# Mutating a minibinder against an Acidimicrobiales anti-sigma factor

The target was an anti-sigma factor from Acidimicrobiales.

Target sequence: MTAERTTPSTPAAVSADRAATVTLVVPADVRYFRSVRLAVGGLATLVGFDVEAIDDLRIGVDELCGALAEAGDGSDLTFHIETRVGESIRIAGRAPSGSGTPDADRSSFSHQILSVVADAHALDVDGPELSCWLERALADPETGS

Starting binder sequence: MRRIRRELREVRRRSSRRAFRIFYRQLRREYEKIEPKGRELGMSDEEILEEAFRRLERMGIYEIIEEESQ

Computed backbone of the complex, before any changes:
Amino acid sequence: MTAERTTPSTPAAVSADRAATVTLVVPADVRYFRSVRLAVGGLATLVGFDVEAIDDLRIGVDELCGALAEAGDGSDLTFHIETRVGESIRIAGRAPSGSGTPDADRSSFSHQILSVVADAHALDVDGPELSCWLERALADPETGS
Amino acid sequence: MRRIRRELREVRRRSSRRAFRIFYRQLRREYEKIEPKGRELGMSDEEILEEAFRRLERMGIYEIIEEESQ
């Protein structure tokens, strides 16, 4: 007997309707980091972040871009920016790793900044690929902390 | 490193958007100036960061931030 499951439509399907991903590829060149900042600014506005949070997110973008460009091999930086309107933003970046081994001590500046401007973040090396991200949720306006 | 994180959070909390952006850019700029020589001299990243903060203090950046945050 085939299980009839009424696999219930999951809340994930409803969440997916409000979720979107924008992919952006930019040169590993500081002149193009502003393009990522502008994209994030517009997407964060769409999500509902206030101007202070948007400035924080743009600072986070600078740190992600710098980390990828410094440790990368000069290839383009690829960003996936995931938004959930009214809820959150996640900014993830990737680039091929350069020939040098990233020094964990050298990334501590970025970790300190990211810990202040984002709810969570990571700076990782996965074999030949650098991977970094940050995420931030809208503050709950009802229940102040 | 937790002291550095605490200091950054306090600066963020006290600062306007523009003031914190100024602070961040100056801090990164000083960090990048110190880093090459600092690493050659055996300084840890924490020590380099601490020197960057001291430079910002000597440069009057905290006073500028205070004025911009009004």
């Amino acid at each position: 007997m085939t299980a009839e499951r009424t696999t219930p439509s999951t809340p994930a399907a409803v969440s997916a309707d409000r979720a979107a991903t924008v992919t952006l590829v930019v040169p590993a060149d500081v002149r193009y980091f502003r393009s990522v900042r502008l994209a994030v600014g517009g997407l964060a506005t769409l999500v509902g972040f206030d101007v202070e949070a948007i400035d924080d997110l743009r600072i986070g973008v600078d740190e992600l871009c710098g980390a990828l460009a410094e440790a990368g091999d000069g290839s383009d930086l690829t960003f996936h920016i995931e938004t959930r309107v009214g809820e959150s933003i996640r900014i993830a970046g990737r680039a091929p790793s350069g020939s040098g081994t990233p020094d964990a001590d050298r990334s501590s500046f970025s970790h300190q900044i990211l810990s202040v401007v984002a709810d969570a973040h990571a700076l990782d090396v996965d074999g030949p690929e650098l991977s970094c991200w940050l995420e931030r949720a809208l503050a709950d306006p009802e229940t102040g902390s | 490193m937790r002291r550095i994180r605490r200091e950054l959070r306090e600066v963020r909390r006290r600062s306007s958007r523009r003031a914190f952006r100024i602070f961040y850019r100056q801090l990164r700029r000083e960090y990048e100036k110190i880093e090459p020589k600092g690493r050659e001299l055996g300084m840890s990243d924490e020590e380099i960061l601490e020197e960057a903060f001291r430079r910002l203090e000597r440069m009057g950046i905290y006073e500028i931030i205070e004025e911009e945050s009004q």

All structures and effects on binding described here were computed, not measured.

## 1. Met1Ile + Arg28Glu

With Met1Ile + Arg28Glu, the binder's predicted affinity fell sharply against the starting design, which remained the template. Arg28, in the binder's second helix, had formed a salt bridge with target Glu63 while leaning on target Phe109. Glutamate kept only the Phe109 contact. At the binder's N-terminus, residue 1 moved from target Gln112 to Ser115 and Val116 as the pose shifted. Putting a negative charge near Glu63 was a plausible cause, but the two mutations were not separated.

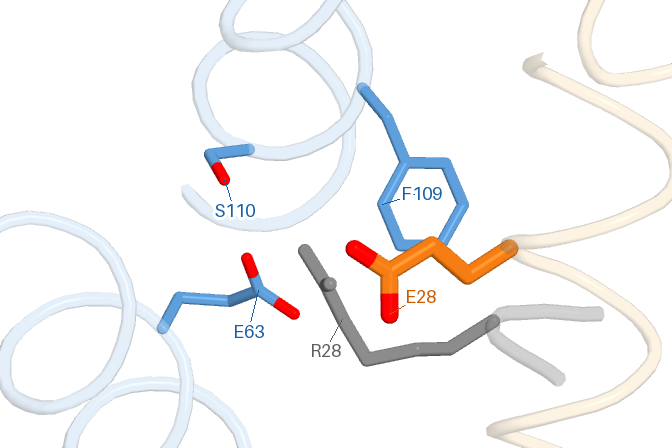
Arg28Glu beside target Glu63, Phe109 and Ser110, with the old side chain gray, the new one orange and target residues blue. Dashes in these pictures mark polar contacts in a single prediction; a bond that most other predictions lack is treated as absent in the text.

## 2. Asp45Trp

The Asp45Trp mutant looked like a large step backward in the prediction. Asp45, in the binder's third helix, had hydrogen-bonded to target Ser108, although it also sat near the like charge of target Asp105. Tryptophan found no lasting contact. The binder shifted, and its first helix lost contacts with target Gln112 and Ile113. The rigid, bulky ring may have been hard to accommodate here.

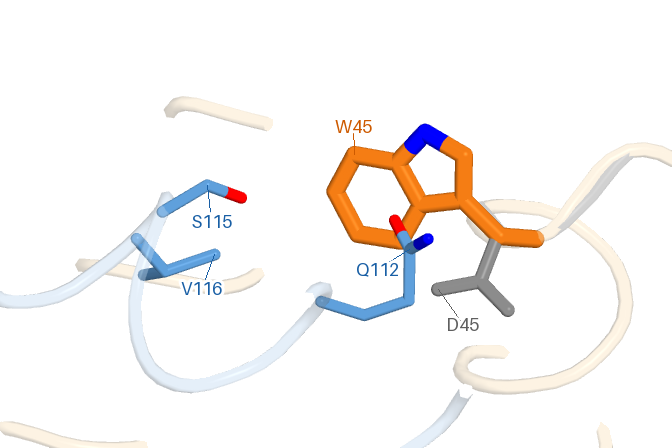
Asp45Trp with target Gln112, Ser115 and Val116, the template laid onto the variant's pose.

## 3. Arg28Leu

The Arg28Leu variant was predicted to associate far less readily than the template. No reliable binding arrangement emerged, so its contacts could not be read. Leucine could in principle have covered target Phe109 as the arginine's hydrocarbon stem did, but it could not pair with target Glu63. Both substitutions at binder position 28 had removed the positive charge, suggesting that this salt bridge mattered.

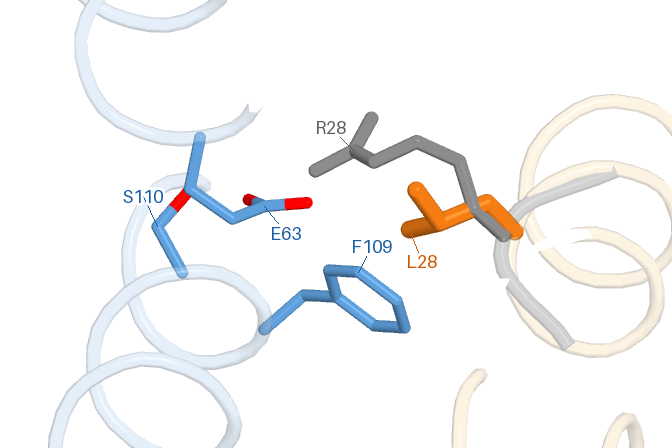
Arg28Leu near target Glu63, Phe109 and Ser110, the variant laid onto the template's pose.

## 4. Phe20Met

For the Phe20Met variant, computed affinity dropped steeply. Phe20, in the binder's second helix, had rested against target Ile59, whereas the mutant could not be placed on the target with confidence. Methionine is also hydrophobic, but it is slimmer and more flexible, so this site probably needed the broad, rigid surface of a ring.

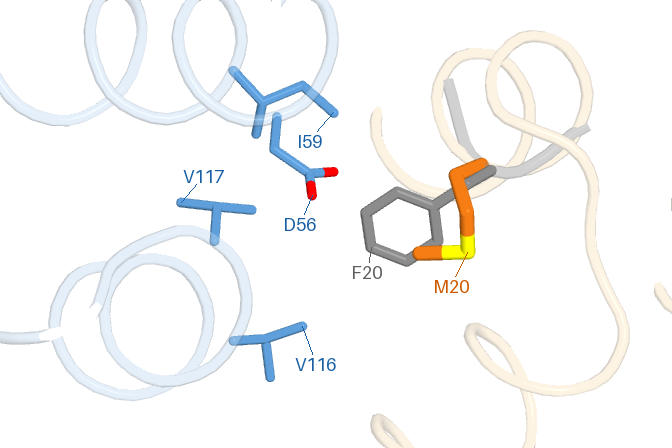
Phe20Met near target Asp56, Ile59, Val116 and Val117, the variant laid onto the template's pose.

## 5. Leu27Ile + Glu35Pro

When the binder carried Leu27Ile + Glu35Pro, its expected affinity fell a long way, and no dependable pose was found. Both residues belonged to its second helix, where Leu27 had touched target Phe109 and Glu35 had formed a salt bridge with target Arg106. Proline removes that charge and tends to disrupt helices, while isoleucine branches closer to the backbone than leucine. Either change could have contributed.

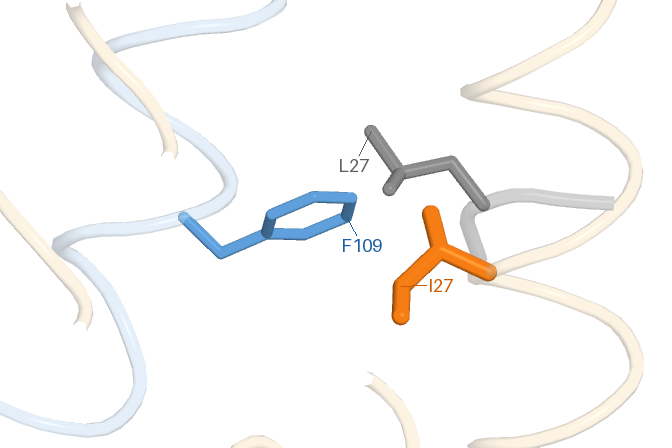
Leu27Ile beside target Phe109.

## 6. Arg17Gly

The Arg17Gly mutant looked like a clear improvement in the prediction, and it became the template. Arg17, in the binder's second helix, had lain against target Val51, Glu52 and Asp55, forming a salt bridge with the last. Glycine only grazed Glu52 and Asp55, but binder Phe20 now reached target Val116 as well as Ile59. Removing the long side chain may have let the helix settle against this hydrophobic patch, a gain that apparently outweighed the lost salt bridge.

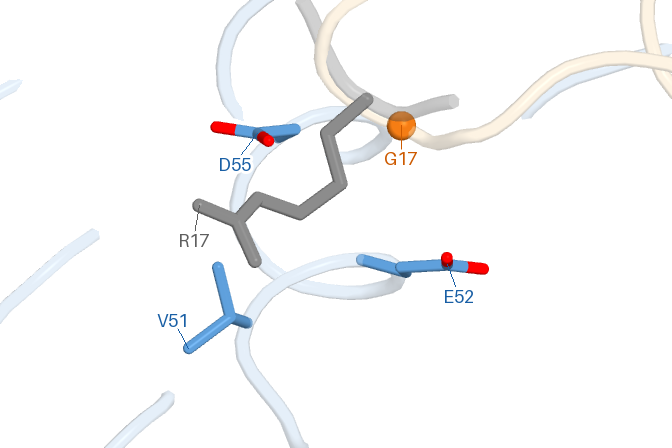
Arg17Gly beside target Val51, Glu52 and Asp55.

## 7. Arg39Glu

The Arg39Glu variant was modelled as binding much less readily than the new template. There, binder Arg39 in the second helix had bridged to target Asp105 despite lying against the positively charged target Arg106. Glutamate held on to neither. The pose shifted, bringing binder Arg28 near target Arg106 and binder Glu35 near target Asp105, both like-charge pairings. The attraction to Asp105 had probably been worth more than the repulsion from Arg106 cost.

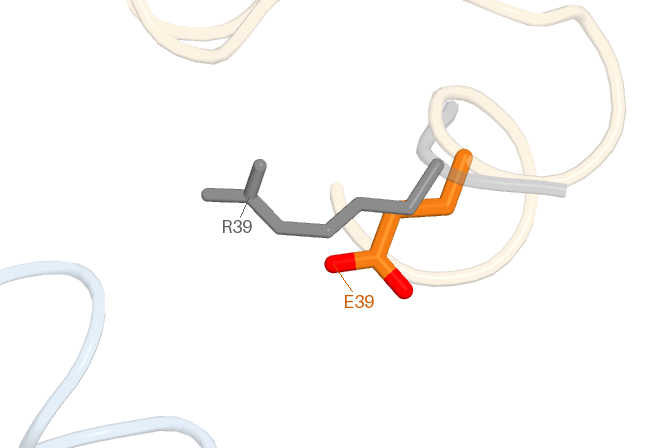
Arg39Glu, the template laid onto the variant's pose, with no target residue close enough to be drawn.

## 8. Tyr24Arg

For Tyr24Arg, predicted affinity fell far below the template's. Tyr24, in the middle of the binder's second helix, had contacted target Ile59, Phe109 and Ile113 and hydrogen-bonded to target Glu63. Arginine formed a salt bridge with Glu63 and still touched Phe109, but it left both isoleucines, and the binder adopted a different pose. A charge pair seemed a poor substitute for a ring that covered hydrophobic surface while its hydroxyl satisfied the carboxylate.

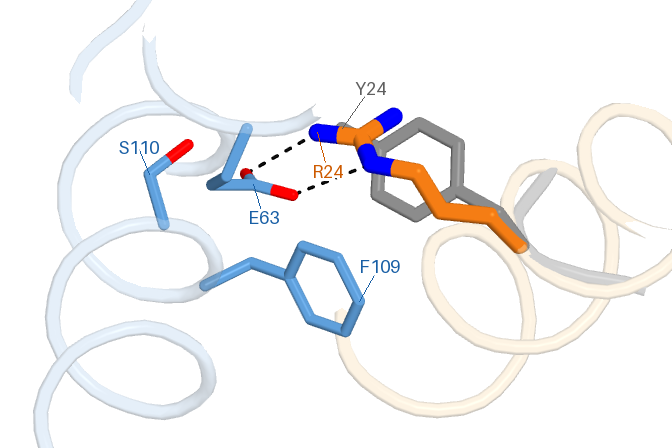
Tyr24Arg with target Glu63, Phe109 and Ser110, the template laid onto the variant's pose.

## 9. Arg9Thr + Gly17Arg

With Arg9Thr + Gly17Arg, the binder was expected to lose much of its affinity. Position 9, in its first helix, made only glancing contact with target Val116 before and after, and lost a faint one with Ser115. The restored Arg17 regained its salt bridge with target Asp55, while binder Phe20 again lost target Val116. This supported the idea that arginine at 17 held Phe20 away from that residue, though threonine may have added to the decline.

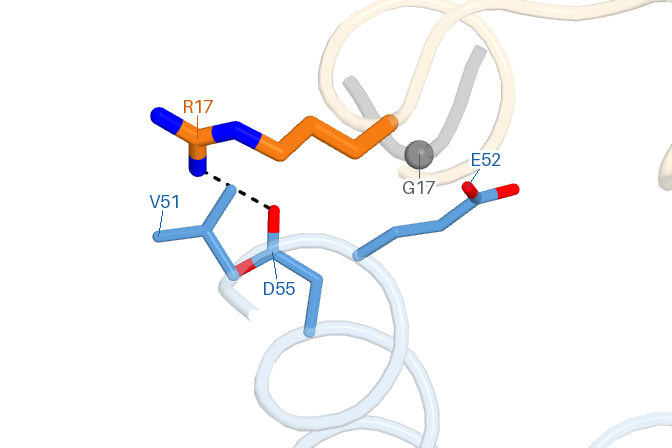
Gly17Arg beside target Val51, Glu52 and Asp55.

## 10. Leu27Val + Ser44Ala

The Leu27Val + Ser44Ala mutant looked like a step backward in the prediction, though not a drastic one. The binder's Val27 still met target Phe109, but its Tyr31, one helical turn along, no longer did. Binder position 44, in a loop, went from no consistent contact to brushing target Asp105. The shorter valine may have loosened the cluster around Phe109, although its effect was not isolated.

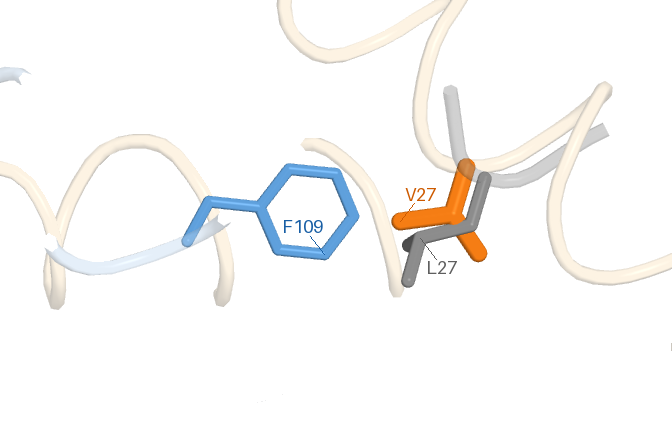
Leu27Val beside target Phe109.

## 11. Leu8Phe

The Leu8Phe variant was computed to associate far less readily than the template. Leu8, in the binder's first helix, had nestled against target Gln112 and Ile113. Phenylalanine kept both and added target Phe109, while binder Arg12 lost a salt bridge with target Glu52. These contacts did not readily explain so large a decline. The bigger ring may have crowded a space that leucine already filled.

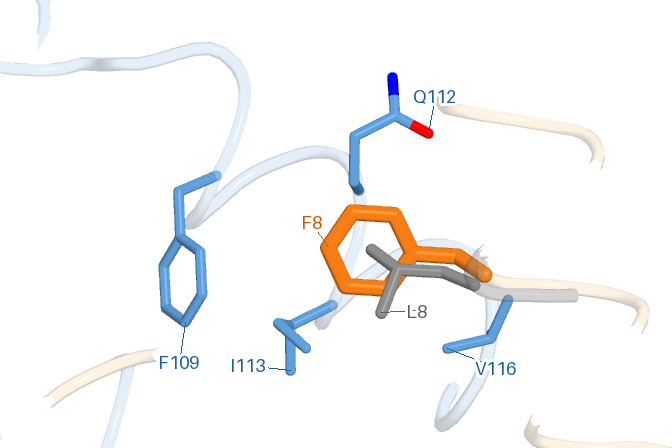
Leu8Phe among target Phe109, Gln112, Ile113 and Val116.

## 12. Phe20Ala + Arg39Tyr

For the Phe20Ala + Arg39Tyr variant, modelled affinity dropped heavily. Binder Ala20 lost the ring's hold on target Ile59 and Val116, and binder Tyr39 exchanged the salt bridge with target Asp105 for a hydrogen bond to target Ser108. The pose shifted, drawing binder Leu8 off target Gln112 and Ile113. Both positions had already been sensitive to single mutations, so both changes may have hurt.

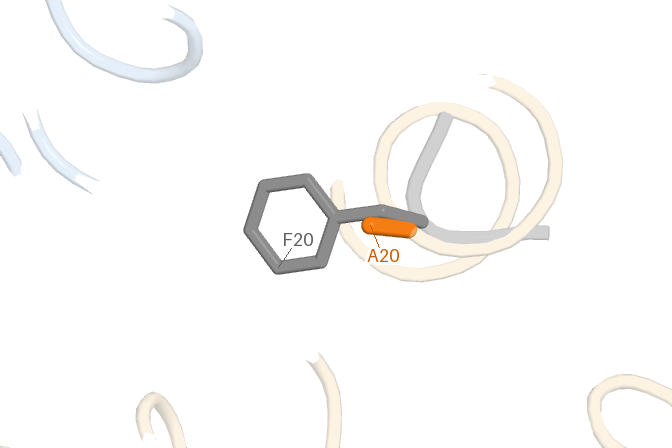
Phe20Ala, the template laid onto the variant's pose, with no target residue near enough to appear.

## 13. Arg5Gln + Arg39Trp

When the binder carried Arg5Gln + Arg39Trp, its predicted affinity fell steeply. Arg5, in its first helix, had hydrogen-bonded to target Gln112 and Ser115. The variant docked differently, with Gln5 skimming target Arg106 and Phe109, and binder Trp39 lying against target Val30 and Arg31 instead of pairing with Asp105. Losing polar anchors on two helices probably allowed the move, but their separate contributions were unknown.

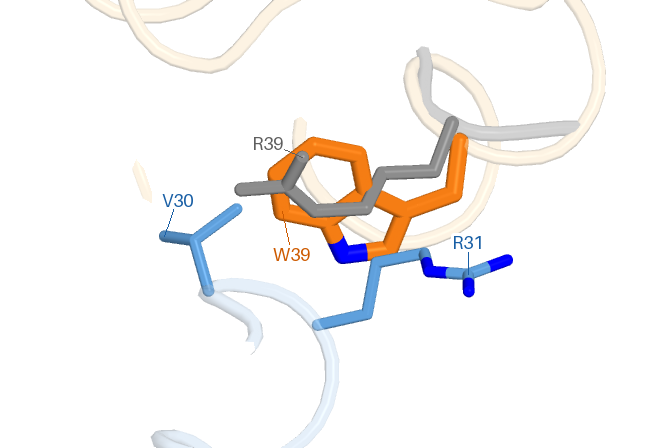
Arg39Trp with target Val30 and Arg31, the template laid onto the variant's pose.

## 14. Leu8Asn + Asp45Ser

The Leu8Asn + Asp45Ser mutant looked like a major setback in the prediction and yielded no trustworthy pose. Asparagine put a polar amide where binder Leu8 had met target Gln112 and the hydrophobic Ile113. Serine shortened the binder side chain that had hydrogen-bonded to target Ser108. On chemical grounds the loss of leucine was the likelier cause, but this design could not settle the question.

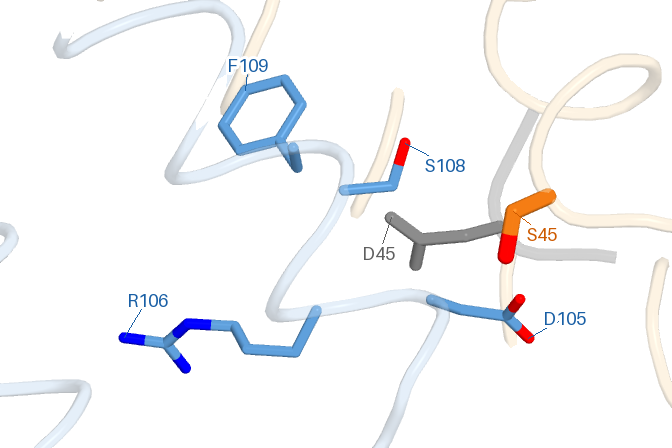
Asp45Ser near target Asp105, Arg106, Ser108 and Phe109.

## 15. Arg5Trp + Tyr24Lys

The Arg5Trp + Tyr24Lys variant was expected to bind far less readily than the template, and its position on the target was uncertain. Tryptophan replaced the binder arginine that had donated hydrogen bonds to target Gln112 and Ser115. Lysine, like arginine earlier, offered a charge for target Glu63 but no aromatic ring for Ile59 and Ile113. The result was consistent with a need for Tyr24, without isolating it.

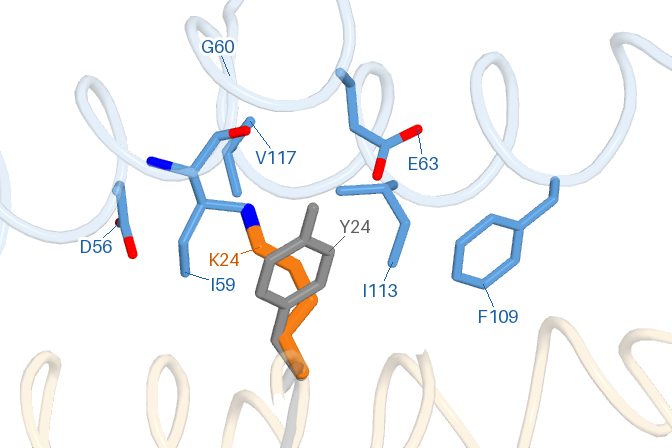
Tyr24Lys near target Ile59, Glu63, Phe109 and Ile113, the variant laid onto the template's pose.

## 16. Asp45Arg

For Asp45Arg, computed affinity stayed about level, and the template was kept. Binder position 45 gave up its hydrogen bond to target Ser108, formed salt bridges with target Asp103 and Asp105, and touched target Arg106. Binder Arg39 also reached Asp103. Exposed salt bridges often yield little, because water competes for the charges. The Ser108 bond thus appeared replaceable, and a long, flexible side chain was tolerated where tryptophan had not been.

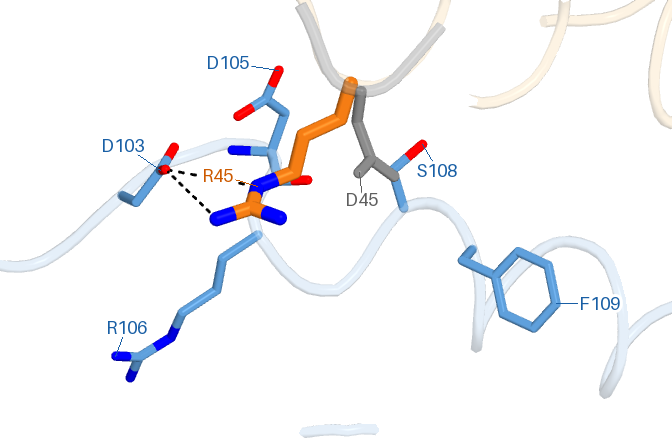
Asp45Arg beside target Asp103, Asp105, Arg106, Ser108 and Phe109.

## 17. Asp45Ala + Leu49Met

With Asp45Ala + Leu49Met, the binder's predicted affinity clearly rose, and this design became the template, retaining Gly17. Both mutations lay in its third helix. Ala45 lost the bond to target Ser108 but sat against target Asp105, making a backbone hydrogen bond with it. Met49 kept leucine's contact with target Phe109 and extended to target Gln112. Removing a negative charge near Asp105 and lengthening the hydrophobic side chain could each have helped, but neither was tested alone.

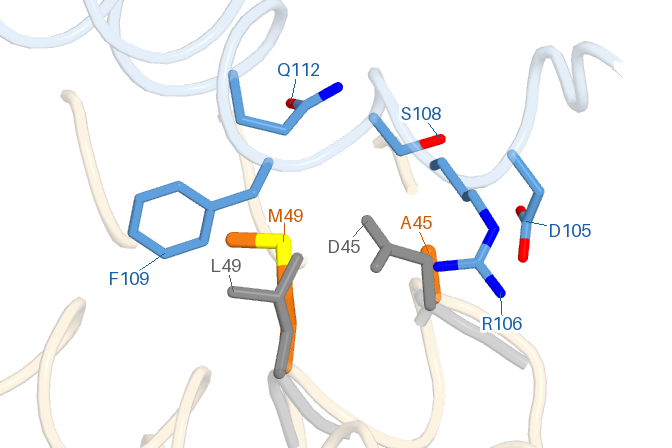
Asp45Ala + Leu49Met beside target Asp105, Arg106, Ser108, Phe109 and Gln112.

## 18. Arg12Asn

The Arg12Asn mutant looked far weaker than the template in the prediction. Arg12, in the binder's first helix, had formed a salt bridge with target Asp56 and lain against target Val116. The shorter, neutral asparagine did neither, and only brushed target Asp55 and Ile59 in a different pose. Arginine's reach and charge together probably helped fix this helix in place.

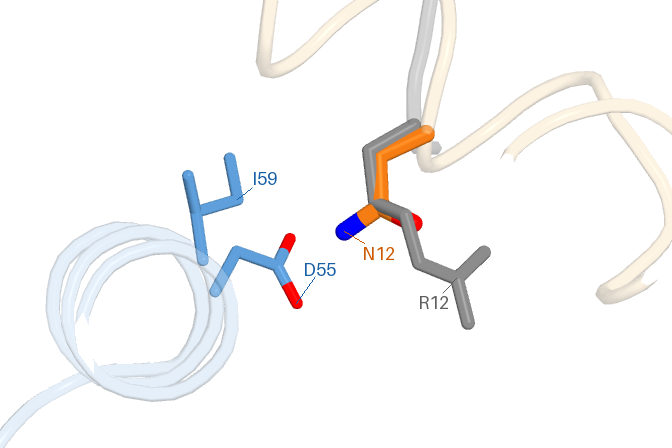
Arg12Asn with target Asp55 and Ile59, the template laid onto the variant's pose.

## The final design and the target's preferences

The best design was number 17, carrying Arg17Gly + Asp45Ala + Leu49Met. Its interface was modelled with confidence, and it was predicted to bind far better than the starting binder.

Final binder sequence: MRRIRRELREVRRRSSGRAFRIFYRQLRREYEKIEPKGRELGMSAEEIMEEAFRRLERMGIYEIIEEESQ

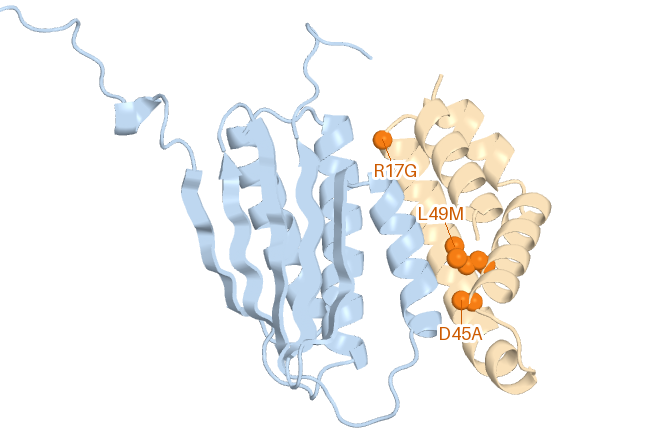
The whole final complex, with the target pale blue, the binder pale orange and the side chains that differ from the start as orange spheres.

The predictions favored a closely fitted hydrophobic center over target Ile59, Phe109, Ile113 and Val116. On the binder, that meant phenylalanine at 20, tyrosine at 24 with its hydroxyl on target Glu63, and leucine at 8. Leu27 and Tyr31 lined target Phe109, though the evidence for them was less direct.

Around this center, the predictions favored binder arginines at 12, 28 and 39, paired with target Asp56, Glu63 and Asp105 respectively. Binder Arg5, bonded to target Gln112 and Ser115, also seemed worth keeping, although it was only changed alongside other residues. Elsewhere on the binder, glycine was preferred to arginine at 17, and alanine at 45 worked well in combination with methionine at 49.

The changes to avoid were removing or reversing the charges at binder positions 12, 28 and 39, giving up the rings at 20 and 24, and placing a bulky aromatic at 8 or 45. Extra contacts were no guarantee of better predicted binding: salt bridges from position 45 brought no net benefit, and the arginine at 17 was better removed despite the one it made.